# An antibody Fv against a charged helical surface

The site on this target, a TetR family transcriptional regulator C-terminal domain-containing protein from Bacillales, is mostly helical and mixes acidic and basic side chains with small, polar and aromatic ones. Covering it strips water from charged groups, a cost the binder has to repay. All structures and outcomes here are computed predictions for the interface, not measurements.

Target: SVADKNAQVIAMLESPGSVKQSVRQIFQESLNVLKDPERSKACYIINSAIEQIPRDPEVAEYFDKQTKQLETAFYKALVRAQSQGELKKGLHDLSAVARFLNQTRLSLTFQAKLTGDFDALQDLIDVSLSILD

Starting Fv: VH: EVQLQESGPSLVKPSQTLSLTCSVTGDSIIFDFWSWIRKFPGNKLEYMGYINDDGRTRYHPSLKSRISITRDTSKNQYYLQLNSVTTEDTATYYCASEQTYVWGAGTTVTVSS VL: DIVLTQSPATLSVTPGDSVSLSCRASQSADLLLHWYQQKSHESPRLLIKYAKSLESGIPSRFSGSGSGTDFTLSINSVETEDFGMYFCQQSGTLLPTFGGGTKLEIK

In silico complex, binder last:
């Protein structure tokens, strides 16, 4: 479910070690799940719930709350990485970078459902992560 | 590190309005969901409601007619107002950050004549 | 609302004992269950989030398990500082709910 995925992503972002490595692992695992028809069923069920967001303000507010929690987890991981000297010196506006990374993560499921083009999704992952180089 | 501190009266008479302030340091209140939670005698906890980063609120249905949560972003404070209190509103009141799971120390409010 | 039922209400133990505290949800909370400790005259302190993830700064003798409707907080070798109240909280609904608490007290 969405809740299980969010908890897993947060745990990976909070784990010690390289933040660049953790973010790459999060994106790669998401892609690996989407490639497997049995594992991807929950992801596509979540997309069906997302289609209800324009029609149900309470569902919309719940997903907004979840999105903000994940953005905060990305942000805190980026702050830790910067304090440890892991990030390039010119990287600014870590909150915007966190939002970008979380939105990219969410888009993988949507694009996999629309196109099924996993090579293109791998390209998306690689380009998105290059912001951390 | 975020820190929260409740302030307000320790004694309120029945039918009056309970007003509490939560002062937040270490983070701006425009970046989280900020809640009020109370603990009754006997250790029962009740989530009263929140004010989110946009200033929108959501309240427990049993309190919806009596509760108001507001904020002042310039002071980095948010507030609880509970109207028409009875002795059943006697509790320790906490403010809390939803994203960090950090709570204030709590303030005990007794409602009595 | 998801009703959380904690048991036992009180657990009397000797320092060094290992214990398990139960939280049962009236409907699935998936992994969105969190455990707090509250000692006398202190604010609640987060121990475990998302059922299993130990919060930074919390001793490793604390662990969480479970998913769905049945959740457990385990304390291996209870220390004197661990006595107090323990609450579970679910965040799978827009307004969270809390369990009734378990008091851990010295035997």
């Amino acid at each position: 479910s969405v809740a299980d995925k969010n908890a897993q992503v947060i745990a990976m972002l909070e784990s010690p070690g390289s933040v660049k490595q953790s973010v790459r692992q999060i994106f790669q695992e998401s892609l690996n799940v989407l490639k497997d028809p049995e594992r991807s069923k929950a992801c596509y069920i979540i997309n069906s719930a997302i289609e209800q967001i324009p029609r149900d303000p309470e569902v919309a507010e719940y997903f907004d709350k979840q999105t903000k929690q994940l953005e905060t987890a990305f942000y805190k991981a980026l702050v830790r990485a910067q304090s440890q000297g892991e990030l390039k010196k010119g990287l600014h506006d870590l909150s915007a970078v966190a939002r970008f990374l979380n939105q990219t993560r969410l888009s993988l499921t949507f694009q996999a459902k629309l196109t099924g083009d996993f090579d293109a999704l791998q390209d998306l992952i690689d380009v998105s992560l290059s912001i951390l180089d | 590190e975020v820190q929260l501190q409740e302030s307000g009266p320790s004694l309120v008479k029945p039918s009056q309005t309970l007003s509490l302030t939560c002062s937040v340091t270490g983070d701006s209140i425009i970046f989280d969901f900020w809640s009020w939670i109370r603990k009754f005698p006997g250790n029962k906890l009740e989530y009263m409601g929140y004010i989110n980063d946009d200033g929108r609120t959501r309240y427990h249905p049993s309190l919806k007619s009596r509760i108001s949560i507001t904020r002042d972003t310039s002071k980095n404070q948010y507030y609880l107002q509970l109207n028409s209190v009875t002795t059943e509103d006697t509790a320790t009141y906490y403010c809390a950050s939803e994203q960090t799971y950090v709570w204030g120390a709590g303030t005990t409010v007794t409602v009595s004549s | 609302d998801i009703v959380l039922t904690q048991s036992p209400a009180t657990l009397s133990v000797t320092p060094g004992d290992s214990v398990s505290l139960s939280c049962r949800a009236s409907q699935s909370a998936d992994l969105l269950l969190h455990w707090y400790q509250q000692k006398s005259h202190e604010s609640p302190r987060l121990l475990i989030k998302y059922a299993k993830s130990l919060e930074s700064g919390i001793p490793s003798r604390f662990s969480g398990s479970g998913s769905g409707t049945d959740f457990t907080l385990s304390i291996n070798s209870v220390e004197t500082e661990d006595f107090g109240m323990y609450f579970c909280q679910q965040s799978g609904t827009l307004l969270p709910t809390f369990g009734g608490g378990t008091k851990l007290e010295i035997k």

Numbering is sequential along each chain. Binder residues carry VH or VL, and all others belong to the target. Each variant is made from the template, the best design so far.

## VL CDR2 and its framework

VL Y50Q is predicted to bind less strongly than the template. VL Tyr50 rests against target Ala7 and Ile10, while the glutamine variant cannot be placed reliably. A flexible amide probably covers this nonpolar patch less well than a ring.

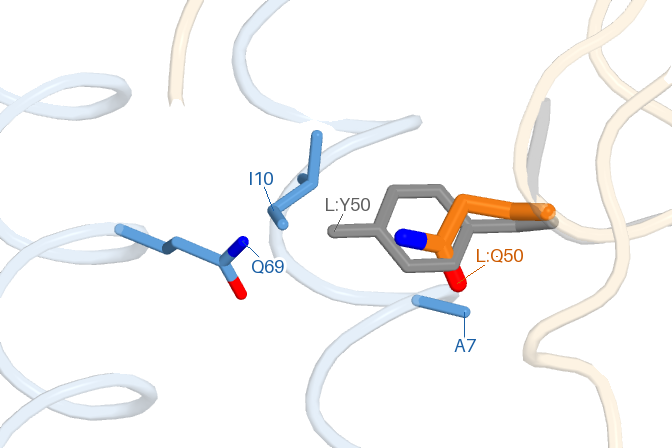
VL Y50Q is laid onto the earlier pose, with the old side chain gray, the new one orange, and target Ala7, Ile10 and Gln69 blue. Dashes in these pictures mark polar contacts in a single prediction; the text follows the consensus of the predictions, so the two can differ.

With VL S53N, the computed verdict is essentially no change. The serine has no stable partner, and asparagine only grazes Ala7. Contacts appear elsewhere, including hydrogen bonds to Gln69, without a net benefit, so serine stays.

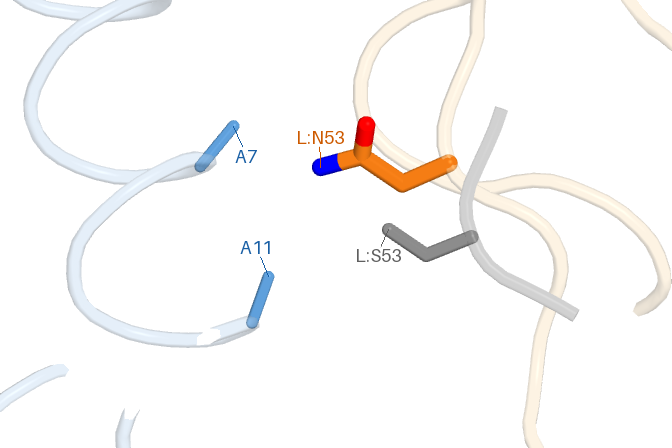
VL S53N is shown with target Ala7 and Ala11.

The model says VL K49E weakens the interface. This framework lysine forms a salt bridge with Glu14, and the variant has no dependable pose. The likely cause is that reversing the charge turns attraction into repulsion.

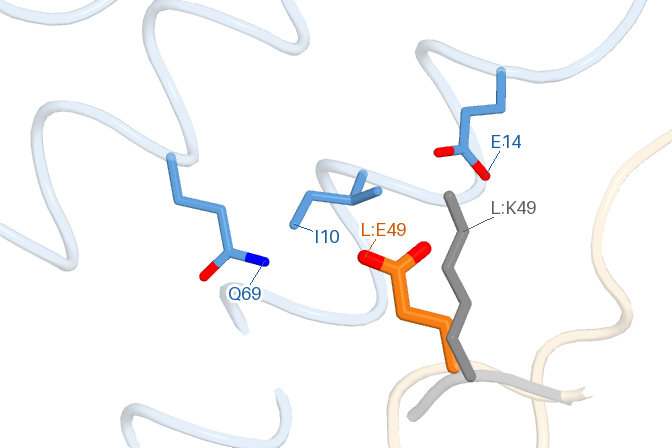
VL K49E is shown with target Ile10, Glu14 and Gln69.

## The CDR1 loops

In the variant combining VH F31L and VL L32Q, the predicted interaction is strengthened. VH Phe31 has no lasting contact, whereas leucine lies against Tyr75 and makes a backbone hydrogen bond to Thr72. VL Gln32 keeps its predecessor's packing against Ala3 and adds hydrogen bonds to that residue's backbone and to Asp4, which a hydrocarbon side chain cannot make.

Elsewhere, VL Leu31 gains a backbone hydrogen bond to Asp4, and VH Gln99 loses its bond to Thr72. Neither change is tested alone, so the credit cannot be divided. Both enter the template.

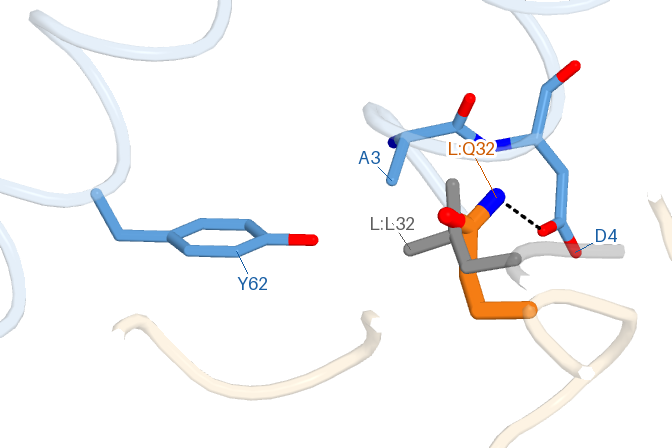
VL L32Q is shown with target Ala3, Asp4 and Tyr62.

VL D30N is expected to bind about as strongly as the template. The aspartate hydrogen-bonds to Ser1 but sits near the like charge of Asp4, while asparagine only brushes both. The lost bond and the relieved repulsion may cancel. Aspartate stays.

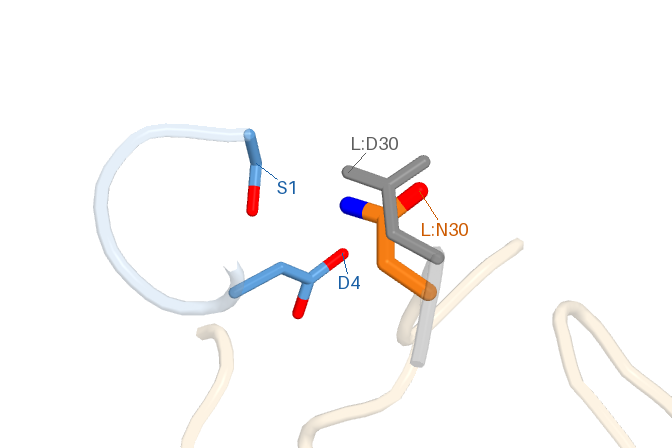
VL D30N is shown with target Ser1 and Asp4.

## VL CDR3 and VH CDR2

If VH R58Y and VL L94G are introduced together, the predicted verdict is severe impairment. VH Arg58 pairs with Glu61. VL Leu94 lies across Glu61, Tyr62 and Lys65, with a backbone hydrogen bond to the last. The variant's placement is uncertain. Removing both a charge and a packing side chain plausibly explains the loss, but their shares are unknown.

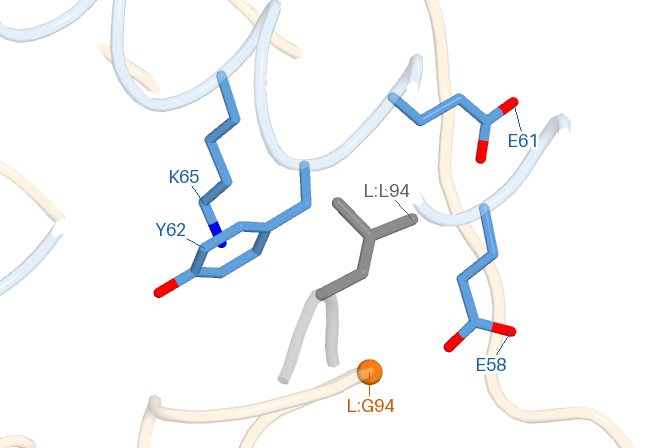
VL L94G is laid onto the earlier pose beside target Glu58, Glu61, Tyr62 and Lys65.

The model has VL G92V weakening the interface greatly. Glycine and valine alike only skim Tyr62, but VL Asp30 and VL Gln32 lose their hydrogen bonds to Ser1, Ala3 and Asp4. A branched side chain in CDR3 may disturb the neighbouring CDR1.

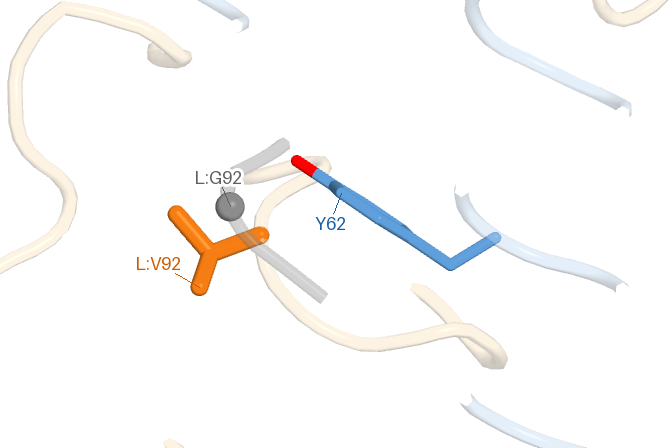
VL G92V is shown with target Tyr62.

In the VH D53N variant, the computed interaction is strengthened. The aspartate packs and forms a salt bridge with Lys68, whereas asparagine makes only glancing contact with Lys68 and Thr72. VH Phe33 gains packing against Gln69. These contacts do not readily explain the gain, though less negative charge beside VH Asp54 may help. The change joins the template.

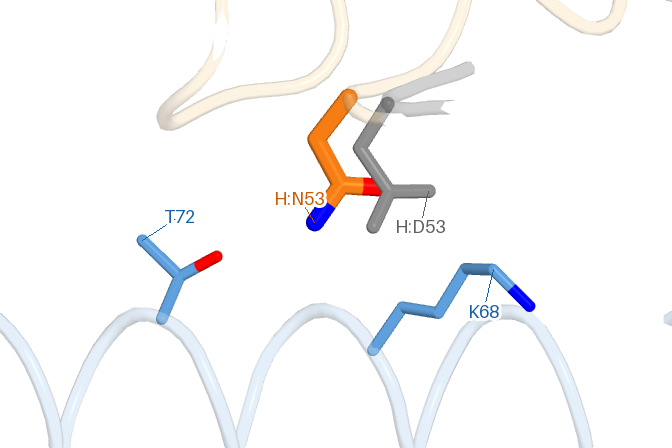
VH D53N is shown with target Lys68 and Thr72.

## The CDR2 loops

VL Y50I is predicted to bind far less strongly than the template. Isoleucine still meets Ala7, but VH Phe33 and VH Gln99 lose packing against Gln69, as does VL Leu94 against Lys65. Together with the glutamine result, this suggests that tyrosine's shape matters beyond simple hydrophobicity.

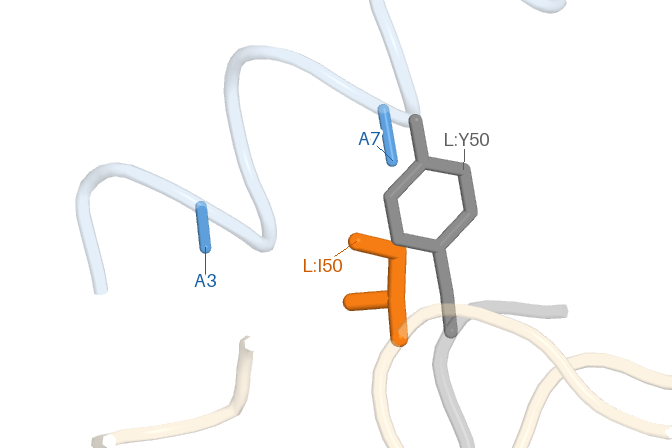
VL Y50I is shown with target Ala3 and Ala7.

For VH D54L, the modelled verdict is a large impairment. In the template this aspartate forms a salt bridge with Lys68, while leucine finds no consistent partner. The pose shifts, gaining contacts to Glu61 but losing packing at Tyr75 and Gln69 and the bridge from VH Asp27 to Lys76. The aspartate may therefore help hold the Fv's orientation.

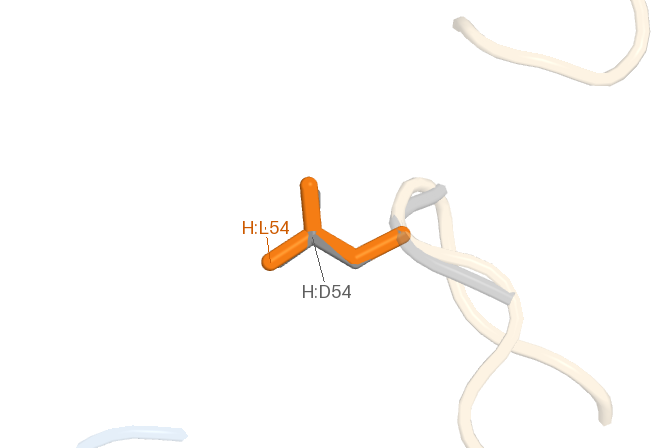
VH D54L is shown with the old binder laid onto the new pose and no target residue near enough to draw.

## The CDR1 and CDR3 loops

The model says VH L31Y leaves the interface about as strong as before. Tyrosine keeps the packing against Tyr75 but lacks the backbone hydrogen bond to Thr72. Its larger surface may compensate. Leucine stays in the template.

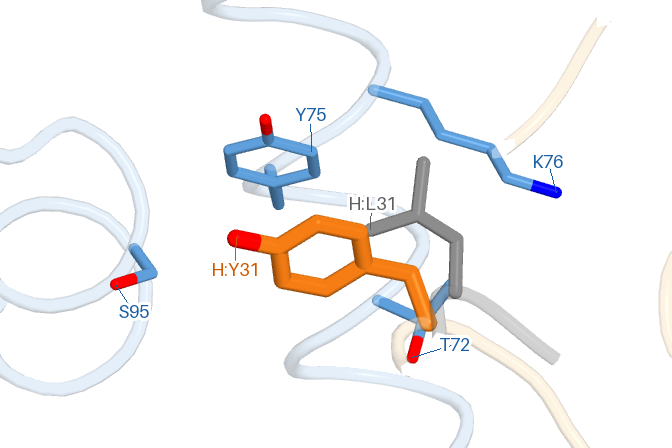
VH L31Y is shown with target Thr72, Tyr75, Lys76 and Ser95.

In the VL G92D variant, the predicted interaction is greatly weakened. Aspartate scarcely reaches Ala3 and Tyr62, and adjacent VL Ser91 loses its backbone hydrogen bond to Tyr62. Among mixed effects on VH contacts, VH Asp54 approaches the like charge of Asp64. Since valine also fares badly, this loop probably needs glycine's small size or backbone freedom.

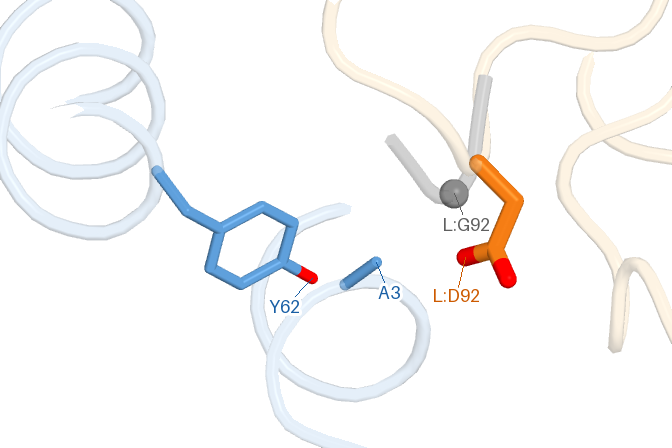
VL G92D is shown with target Ala3 and Tyr62.

VH F33W is expected to bind less strongly than the template. Phenylalanine spans Lys65, Lys68 and Gln69, while tryptophan retains only Lys65. VH Tyr50 gains a hydrogen bond to Glu61, but VL Leu94 loses its backbone bond to Lys65. The larger ring seems to fit poorly between the lysines.

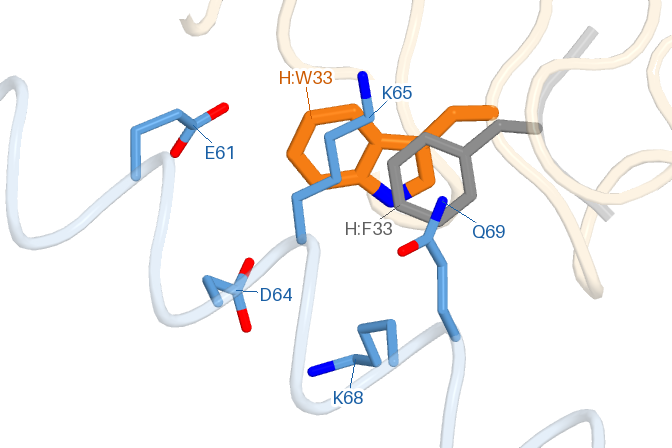
VH F33W is shown with target Glu61, Asp64, Lys65, Lys68 and Gln69.

If VH Q99F is introduced in CDR3, the computed verdict is improvement. Glutamine contacts Gln69 and hydrogen-bonds to its backbone, whereas phenylalanine covers Lys68, Gln69 and Thr72. The ring plausibly profits from the carbon-rich parts of these polar side chains.

VH Tyr50 also gains a hydrogen bond to Glu61, and VH Asn53 settles against Lys68, although VH Phe33 releases Gln69 and VL Leu94 releases Lys65. The change is kept.

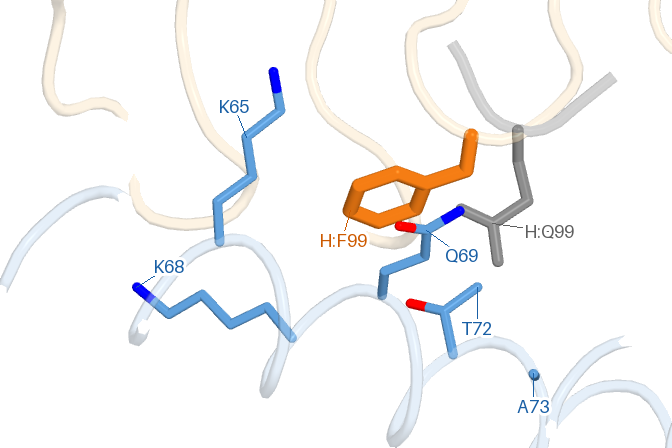
VH Q99F is shown with target Lys65, Lys68, Gln69, Thr72 and Ala73.

## The whole interface

The best design carries VH F31L, D53N and Q99F with VL L32Q, and is predicted to bind far better than the starting Fv.

Final Fv: VH: EVQLQESGPSLVKPSQTLSLTCSVTGDSIILDFWSWIRKFPGNKLEYMGYINNDGRTRYHPSLKSRISITRDTSKNQYYLQLNSVTTEDTATYYCASEFTYVWGAGTTVTVSS VL: DIVLTQSPATLSVTPGDSVSLSCRASQSADLQLHWYQQKSHESPRLLIKYAKSLESGIPSRFSGSGSGTDFTLSINSVETEDFGMYFCQQSGTLLPTFGGGTKLEIK

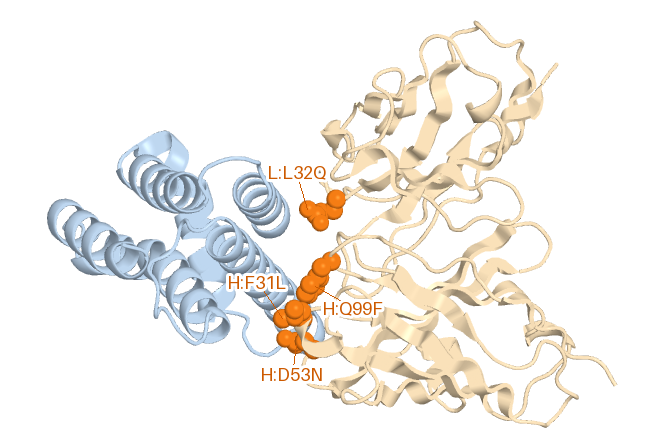
The final complex shows the target in pale blue, the binder in pale orange, and side chains that differ from the start as orange spheres.

The predictions favor a binder that pairs the target's charges: VL Lys49 with Glu14, VH Asp54 with Lys68 and, less certainly, VH Arg58 with Glu61. VH Glu98 and VH Asp27 also bridge to Lys65 and Lys76, though neither is varied. At VH 53, a neutral amide is preferred to a second acid.

For packing, they favor tyrosine at VL 50 against Ala7, phenylalanines at VH 33 and 99 along the helix from Lys65 to Thr72, and leucine or tyrosine at VH 31 against Tyr75. Hydrogen-bonding glutamine at VL 32 and leucine at VL 94 also appear useful, though each is tested only in a paired change.

They disfavor reversing the charge at VL 49, trading the acid at VH 54 for a hydrophobe, removing the ring at VL 50, enlarging the ring at VH 33, and adding a side chain at VL Gly92.